Scientist: The target is the transposase IS204/IS1001/IS1096/IS1165 DDE domain-containing protein from Lactobacillus crispatus.

Target sequence: MTGIASIDRFHMVQMLTRSFNIFRVQIMKQFNKSSREYKLLKSPWMLYLMKHDKLNRTTPYYDWHFKDYLTQEHIVLDGLDCDQTLENTYWVMQDFMVVLKELTVRLNKLNVLLMAIEILVIS

Starting nanobody, numbered sequentially along its chain: QVQLVESGGGLVQAGGSLRLSCAASGRSFIVSDMGWFRQAPGKERDIVAAIDFHSDDTYYADSVKGRFTISRDNAKNTVYLQMNSLKPEDTAVYYCNAMVYNEDEEIMEESWGQGTQVTVSS

The two are predicted to dock like this:
């Protein structure tokens, strides 16, 4: 019982992000290694695994990979424009991570209630 | 929070060599890339070299190309800067820099070392 609540949020998110990451690499390899598309999909890969609303979108920083001032969101959105299926998959993944986080919170609340009921019944 | 610990600075004669090291430590992080910046007295902090931890991409400032070599050891979360053919103009405080993914906060964060002095005498 306790193992279910403690495992599922991180393992399910890891499965999603790993699957997305494999697909991103497959799409990346369809582009010439010298292209901007290849670089957008290769170098900033961790940005694609972040929750989208946590990406910096207001203050550009110098990104030595691109030798340009960019925001994290700009990099990710440009990368997703490389392939429609990649973009669609990204947003599905983003939505699912929100759902999993909400479910985990609800399961944790249920576990606390069940533990409280168990203590009351025994005492 | 990730902490960067630099080592390897010092005093050297022009034409000599030094090797800088910087190790990242902390909890629940993945290094994205690391690099070195330097700041001479009265000047702005400038990028020297950088290396991606997940690809073959590197960067060198024009002033150090051919003389400096950046390398990494992913198992130790460590970056190295081999500095050869040093010139008095290379005298500066060298700062380690890292972009790291914080797994607890799920964000990319920038971290800086304390700096190590490199002095090249003529």

Colleague: The structures and binding effects we discuss are all computed predictions, not measurements.

Scientist: The first round puts Ser28→Gly in the nanobody's CDR1, His54→Phe in CDR2 and Ile107→Arg in CDR3. What happens?

Colleague: The variant is predicted to bind much more weakly. Originally, His54 rests on target Trp45 and Ile107 on target Lys54, while Ser28 has no lasting contact. The variant cannot be placed reliably on the target, so no single substitution can be blamed. The starting design remains the template, the best so far.

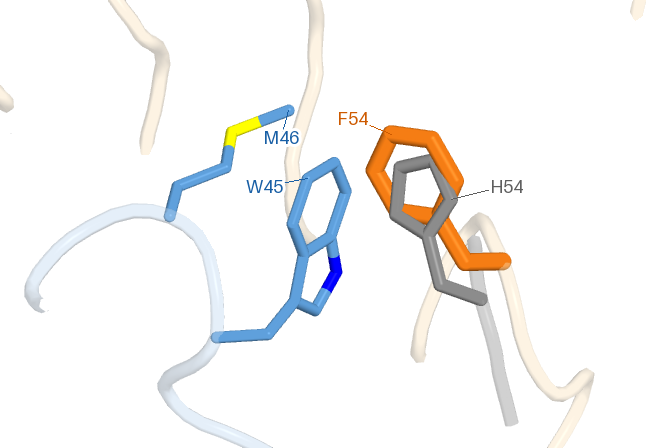
His54→Phe near target Trp45 and Met46, with the old side chain gray, the new one orange and target residues blue. In every panel, a dashed line is a polar contact in that particular model; the text counts only contacts that most of the models share.

Scientist: What about Asp52→Ala and Asp57→Thr, both in CDR2?

Colleague: They are predicted to be strongly deleterious, and are dropped. Both aspartates lie against target Trp64, with Asp52 hydrogen-bonding to target His65 and Asp57 to target Ser43. No dependable complex emerges, perhaps because alanine's side chain cannot hydrogen-bond and threonine has a shorter reach.

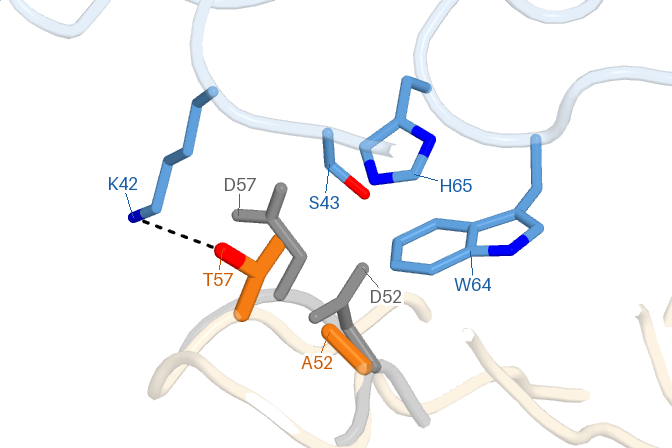
Asp52→Ala and Asp57→Thr with target Lys42, Ser43, Trp64 and His65.

Scientist: And Tyr101→Val with Met108→Val in CDR3?

Colleague: Predicted binding is far weaker, so the template stands. Tyr101 covers target Met46 and Met50, and Met108 meets both of those and target Leu47. The variant's placement is uncertain, but short, branched valines plausibly leave this hydrophobic patch poorly covered.

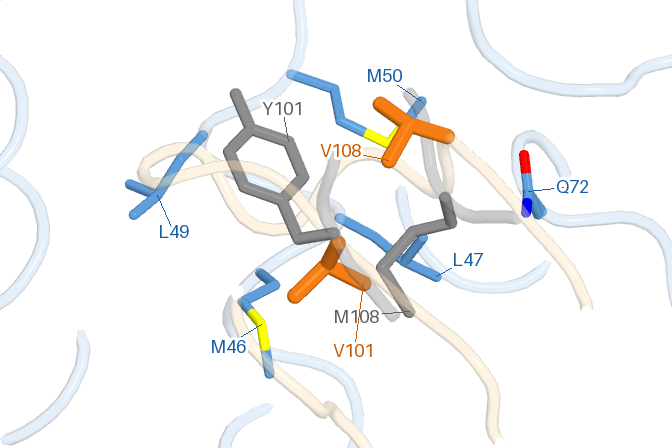
Tyr101→Val and Met108→Val overlaid on the template's pose, with target Met46, Leu47 and Met50.

Scientist: How do Ile30→Leu and Val31→Leu in CDR1 fare with Tyr59→Arg in CDR2?

Colleague: That design is predicted to bind much more weakly and is set aside. In the template, Ile30 leans on target Met46, which Val31 only grazes, and Tyr59 lies against target Trp64 and Lys67. Arginine would replace an aromatic ring with a positive charge near that lysine, though without a reliable complex this explanation is tentative.

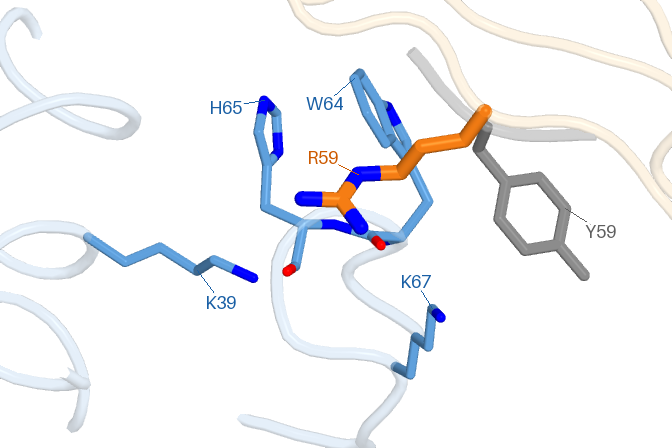
Tyr59→Arg overlaid on the template's pose, near target Trp64, His65 and Lys67.

Scientist: Next come Ile51→Phe in CDR2 and Met99→Gly in CDR3.

Colleague: The pair is predicted to be highly deleterious and is not kept. Ile51 only brushes target Trp64, and Met99 target Gln72, so those contacts don't explain it. The variant has no well-defined binding position; a bulky ring or a flexible glycine might disturb the nanobody's own loops.

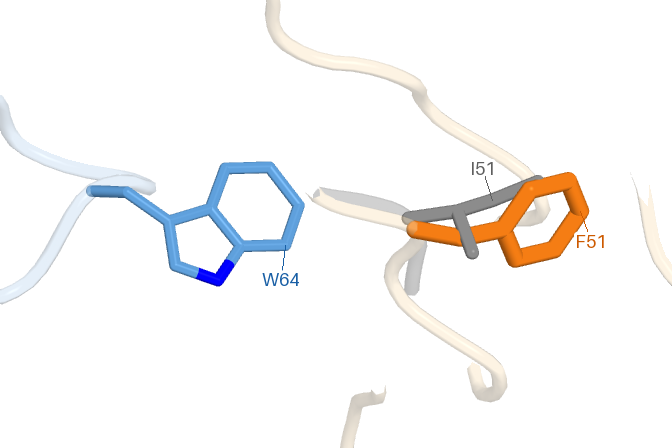
Ile51→Phe superimposed on the template's pose, beside target Trp64.

Scientist: What do Thr58→Arg in CDR2 and Asn102→Asp in CDR3 do?

Colleague: This variant is predicted to bind more tightly, and it becomes the template. Position 58 skims target Trp64 before and after, and position 102 has no stable contact either way, so the effect seems indirect. Framework Ile47 now meets target Tyr62 and Trp64, and binder Asp57 gains a salt bridge to target Lys42. Meanwhile, binder Ser32 eases off target Met46, and binder Asp33 off target His65.

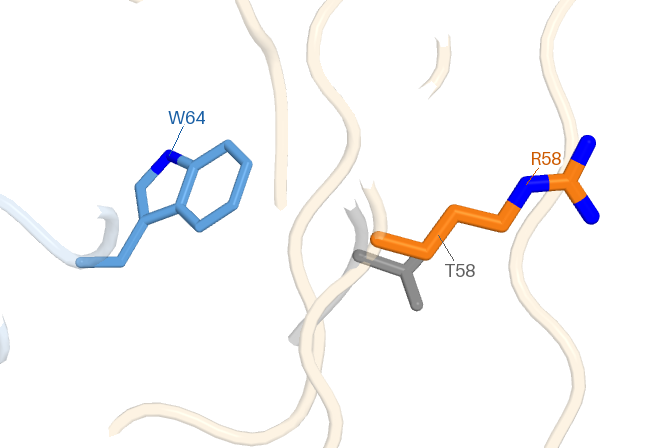
Thr58→Arg beside target Trp64.

Scientist: On that template, what about Glu106→Trp and Met108→Ile in CDR3?

Colleague: Much weaker binding is predicted, and neither is retained. Glu106 forms a salt bridge with target Lys51, which tryptophan cannot do. Met108 covers target Met46, Leu47 and Met50 and makes a backbone hydrogen bond to target Gln72; branched isoleucine may fit there less well. The variant's own contacts are too uncertain to read.

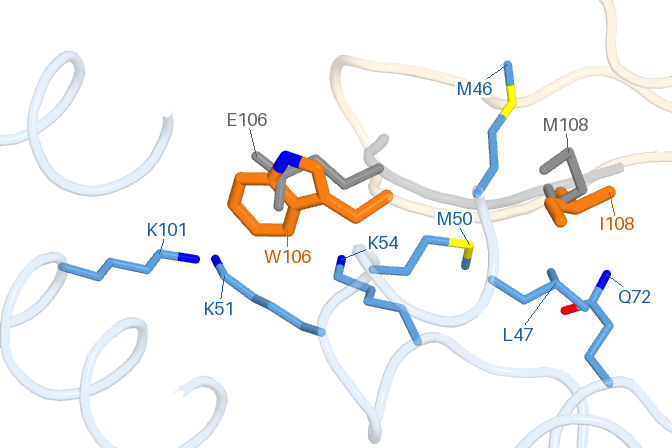
Glu106→Trp and Met108→Ile overlaid on the template's pose, with target Met46, Leu47, Met50, Lys51 and Gln72.

Scientist: Suppose Ser32→Ala in CDR1 comes with the reversion Arg58→Thr.

Colleague: It is predicted to bind more weakly, so the template stays. Ala32 sits against target Met46 more fully than serine does, and position 58 still just grazes target Trp64. The cost may lie elsewhere: binder Asp33 loses its hydrogen bond to target Trp64, binder Ile47 leaves target Tyr62, and binder Asp57 loses its salt bridge to target Lys42.

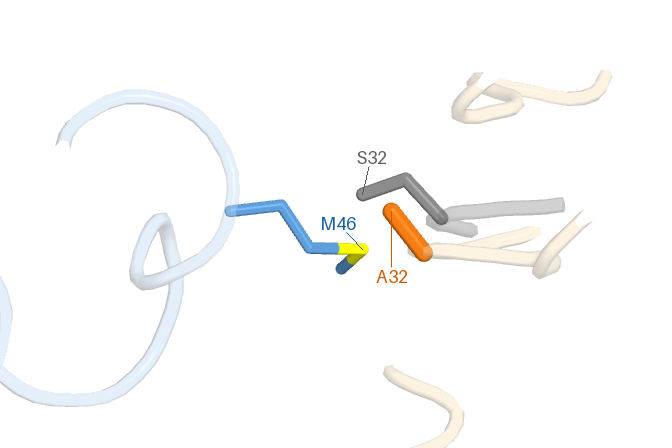
Ser32→Ala next to target Met46.

Scientist: And Ser32→Lys together with Ile107→Arg?

Colleague: These are predicted to be strongly beneficial, and both enter the template. Where Ser32 hardly reaches target Met46, the longer lysine hydrogen-bonds to the backbone of target Ser43. Arg107 keeps isoleucine's contact with target Lys54 and adds a hydrogen bond to its backbone, though it brings like charges close. Binder Ile30 slips off target Met46. The new bonds may outweigh those costs, but this round cannot divide the credit.

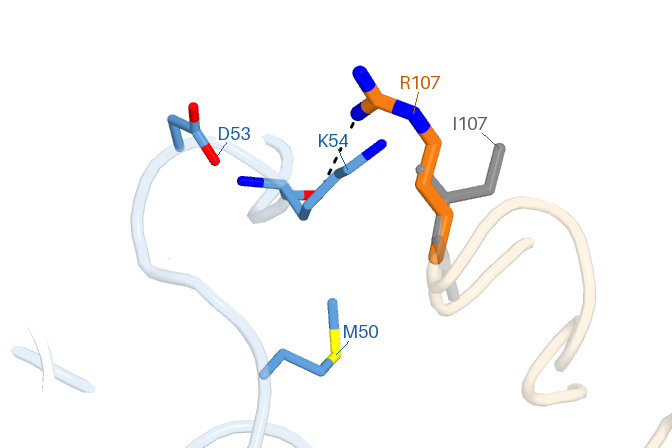
Ile107→Arg with target Met50, Asp53 and Lys54.

Scientist: What follows from Ile51→Leu and Arg107→Gln?

Colleague: A large loss in predicted binding, so both are discarded. Leu51, like isoleucine, only skims target Trp64. Gln107 still lies against target Lys54 and removes the like charge, but lacks the backbone hydrogen bond. Binder Ile30 regains target Met46, apparently without compensating. Either substitution could be responsible.

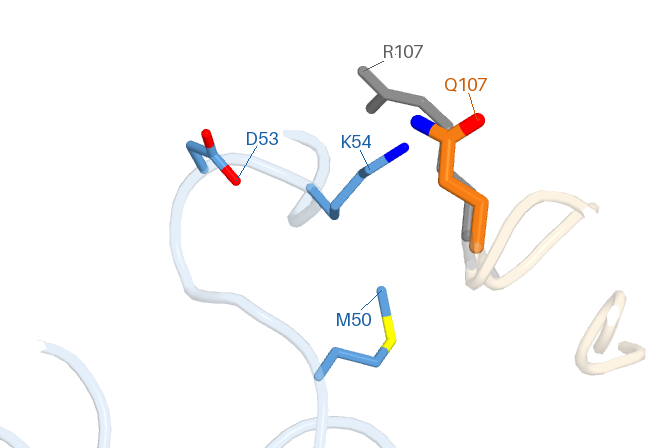
Arg107→Gln near target Met50, Asp53 and Lys54.

Scientist: What if Arg107→Gln is paired with Tyr101→His instead?

Colleague: That is also predicted to bind far more weakly, leaving the template unchanged. Tyr101 rests on target Met50, where a smaller, more polar histidine may suit less well, and Arg107's bond to the target backbone is again at stake. No trustworthy complex is available to separate them.

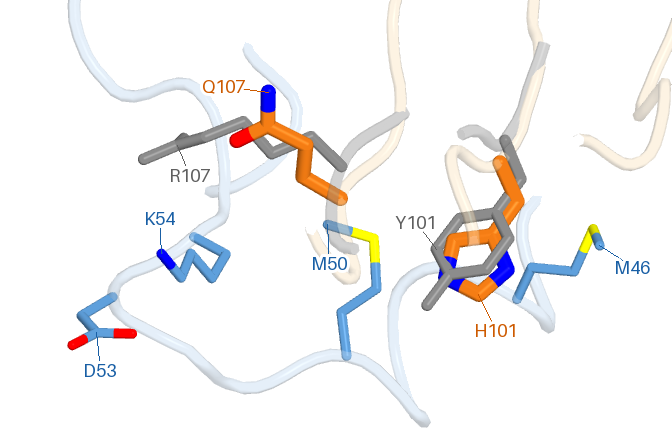
Tyr101→His and Arg107→Gln with target Met46, Met50, Asp53 and Lys54.

Scientist: How about Glu103→Arg in CDR3 with the reversion Arg107→Ile?

Colleague: The pair is predicted to be neutral, and the template is kept. Neither residue at 103 holds on to the target. Ile107 rests on target Lys54 without the hydrogen bond, so that bond looks dispensable unless Arg103 compensates. This hints that Lys32 supplies much of the earlier gain.

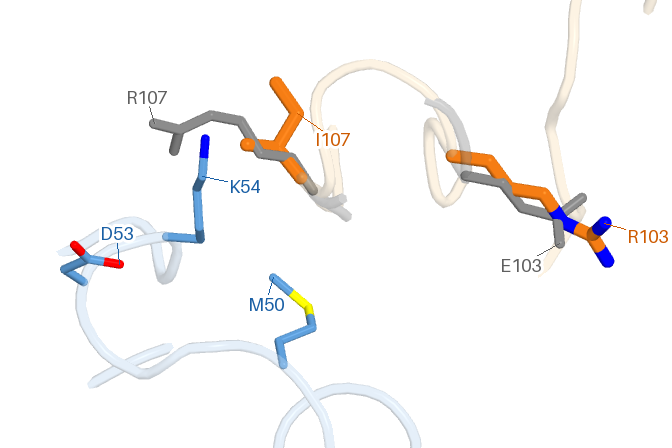
Glu103→Arg and Arg107→Ile with target Met50, Asp53 and Lys54.

Scientist: And Tyr59→Phe with Arg107→Gln?

Colleague: Predicted binding falls sharply, so neither is adopted. Phe59 keeps tyrosine's contact with target Trp64 and adds target Lys67, while Gln107 touches target Lys54 without bonding to it. Binder Glu106 gains a salt bridge to target Arg9, and binder Met108 loses its backbone hydrogen bond to target Gln72, suggesting an unfavorable shift of CDR3.

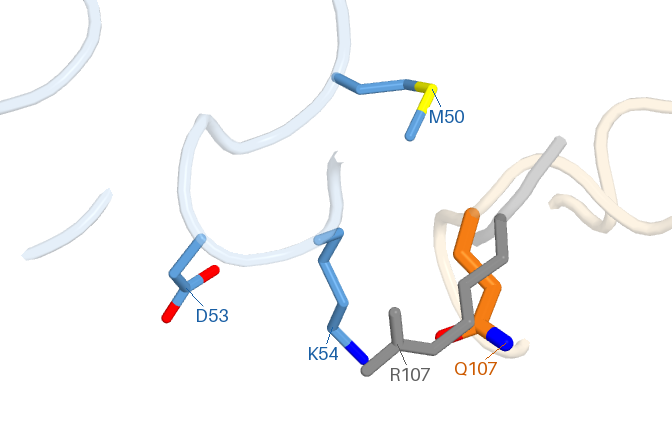
Arg107→Gln beside target Met50, Asp53 and Lys54.

Scientist: This round combines Ala50→Leu and Ser55→Arg in CDR2 with Glu110→Arg in CDR3. How does it do?

Colleague: It is predicted to be severely deleterious, and the template holds. Ala50 sits directly against target Trp64, whereas Ser55 only brushes target Lys42, and Glu110 target Tyr61. The variant finds no convincing position. Leucine might crowd the tryptophan, and added positive charge may be unwelcome on this lysine-rich surface.

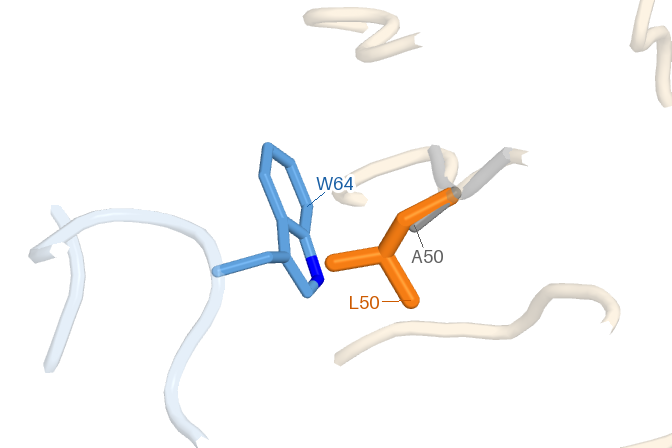
Ala50→Leu superimposed on the template's pose, next to target Trp64.

Scientist: What about Ile51→Ser, Tyr59→Trp and Arg107→Lys?

Colleague: This design is predicted to bind much more weakly and goes no further. Position 51 still grazes target Trp64, and Trp59 lies against it as tyrosine does. Lys107 keeps the contact with target Lys54 but not the backbone bond. Binder Asp52 also loses its hydrogen bond to target His65, possibly because the neighboring serine supports CDR2 less well.

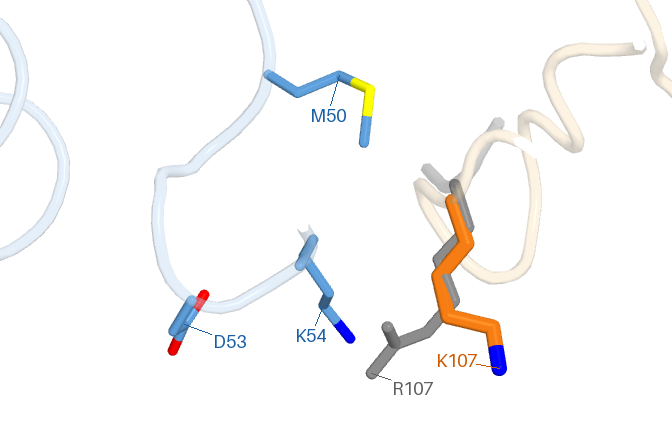
Arg107→Lys with target Met50, Asp53 and Lys54.

Scientist: And Glu105→Tyr with Glu106→Tyr in CDR3?

Colleague: They are predicted to be strongly deleterious, so the glutamates stay. Glu105 makes a backbone hydrogen bond to target Lys54, and Glu106 now lightly touches target Met50 and Lys54. The variant cannot be positioned with confidence. Bulky neutral rings might reshape the loop or remove a useful attraction to the target's lysines.

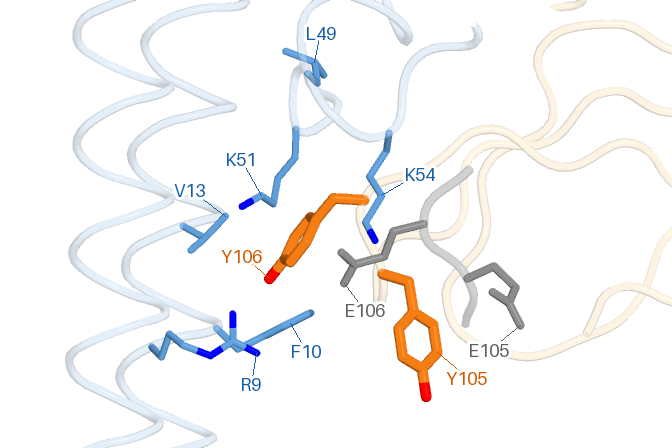
Glu105→Tyr and Glu106→Tyr with target residues including Arg9, Lys51 and Lys54.

Scientist: What happens with both reversions, Arg58→Thr and Arg107→Ile?

Colleague: Predicted binding is about the same, and the template remains. Thr58 skims target Trp64 as arginine does, and Ile107 rests on target Lys54 with neither the hydrogen bond nor the like charge. This variant differs from the start only by Lys32 and Asp102, so neither arginine seems essential. Nor can the missing bond alone explain the glutamine and lysine variants at 107, since isoleucine lacks it too.

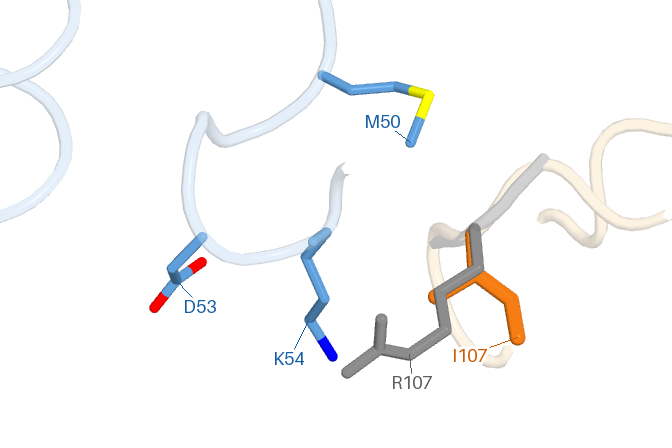
Arg107→Ile near target Met50, Asp53 and Lys54.

Scientist: How do Ile51→Val, His54→Phe and Arg58→Ile fare, all in CDR2?

Colleague: The variant is predicted to bind more tightly and becomes the template. Val51 and Ile58, like their predecessors, only brush target Trp64. Phe54 keeps histidine's contact with target Trp45 and extends to target Met46, which binder Tyr101 also regains. A nonpolar ring plausibly suits that patch, though its effect is not isolated. The same substitution appears in the first round's large predicted loss, so its companions or background evidently matter.

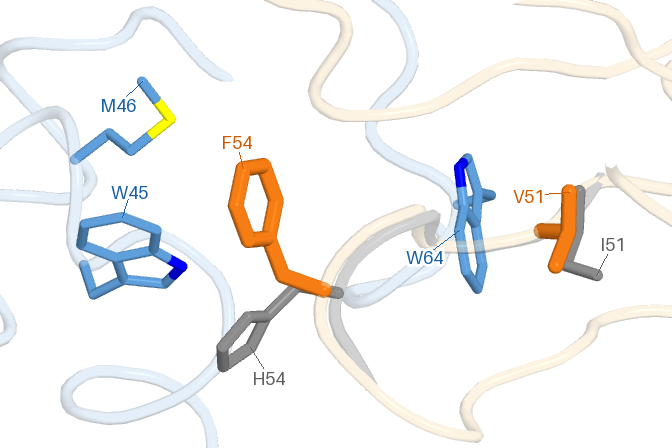
His54→Phe and Ile51→Val with target Trp45, Met46 and Trp64.

Scientist: Which design is best overall?

Colleague: That last one, which carries Ser32→Lys, Ile51→Val, His54→Phe, Thr58→Ile, Asn102→Asp and Ile107→Arg. It is predicted to bind far more tightly than the start, with a confidently modelled interface.

Its sequence is: QVQLVESGGGLVQAGGSLRLSCAASGRSFIVKDMGWFRQAPGKERDIVAAVDFFSDDIYYADSVKGRFTISRDNAKNTVYLQMNSLKPEDTAVYYCNAMVYDEDEERMEESWGQGTQVTVSS

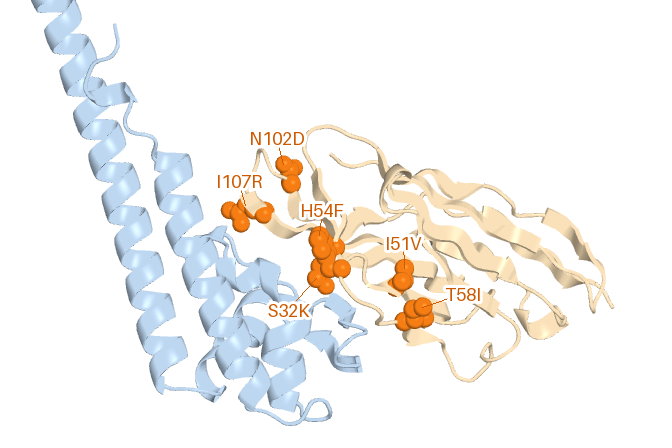
The whole final complex, with the target pale blue, the binder pale orange and side chains that differ from the start as orange spheres.

Scientist: So what does this target want from a binder?

Colleague: The predictions favor covering two hydrophobic areas. Target Trp45, Met46, Leu47 and Met50 take sizeable nonpolar or aromatic side chains, here binder Ile30, Phe54, Tyr101 and Met108. Target Trp64 is surrounded by the binder's Ile47, small Ala50, aromatic Tyr59 and aspartates at 33, 52 and 57.

They also favor polar anchors around those areas: a long donor, Lys32, reaching the backbone of target Ser43, Asp52 bonding to target His65, and backbone hydrogen bonds from Glu105 and Met108 to target Lys54 and Gln72. Binder position 107 accepts arginine or isoleucine, and 58 appears tolerant.

They disfavor designs that shorten binder Tyr101 and Met108, enlarge Ala50, replace Tyr59, remove the acidic pairs at 52 and 57 or 105 and 106, or put glutamine or lysine at 107. At 51, only the β-branched isoleucine and valine appear in favored designs. Because every round changes several residues, these predicted preferences are firmer for the combinations than for any single substitution.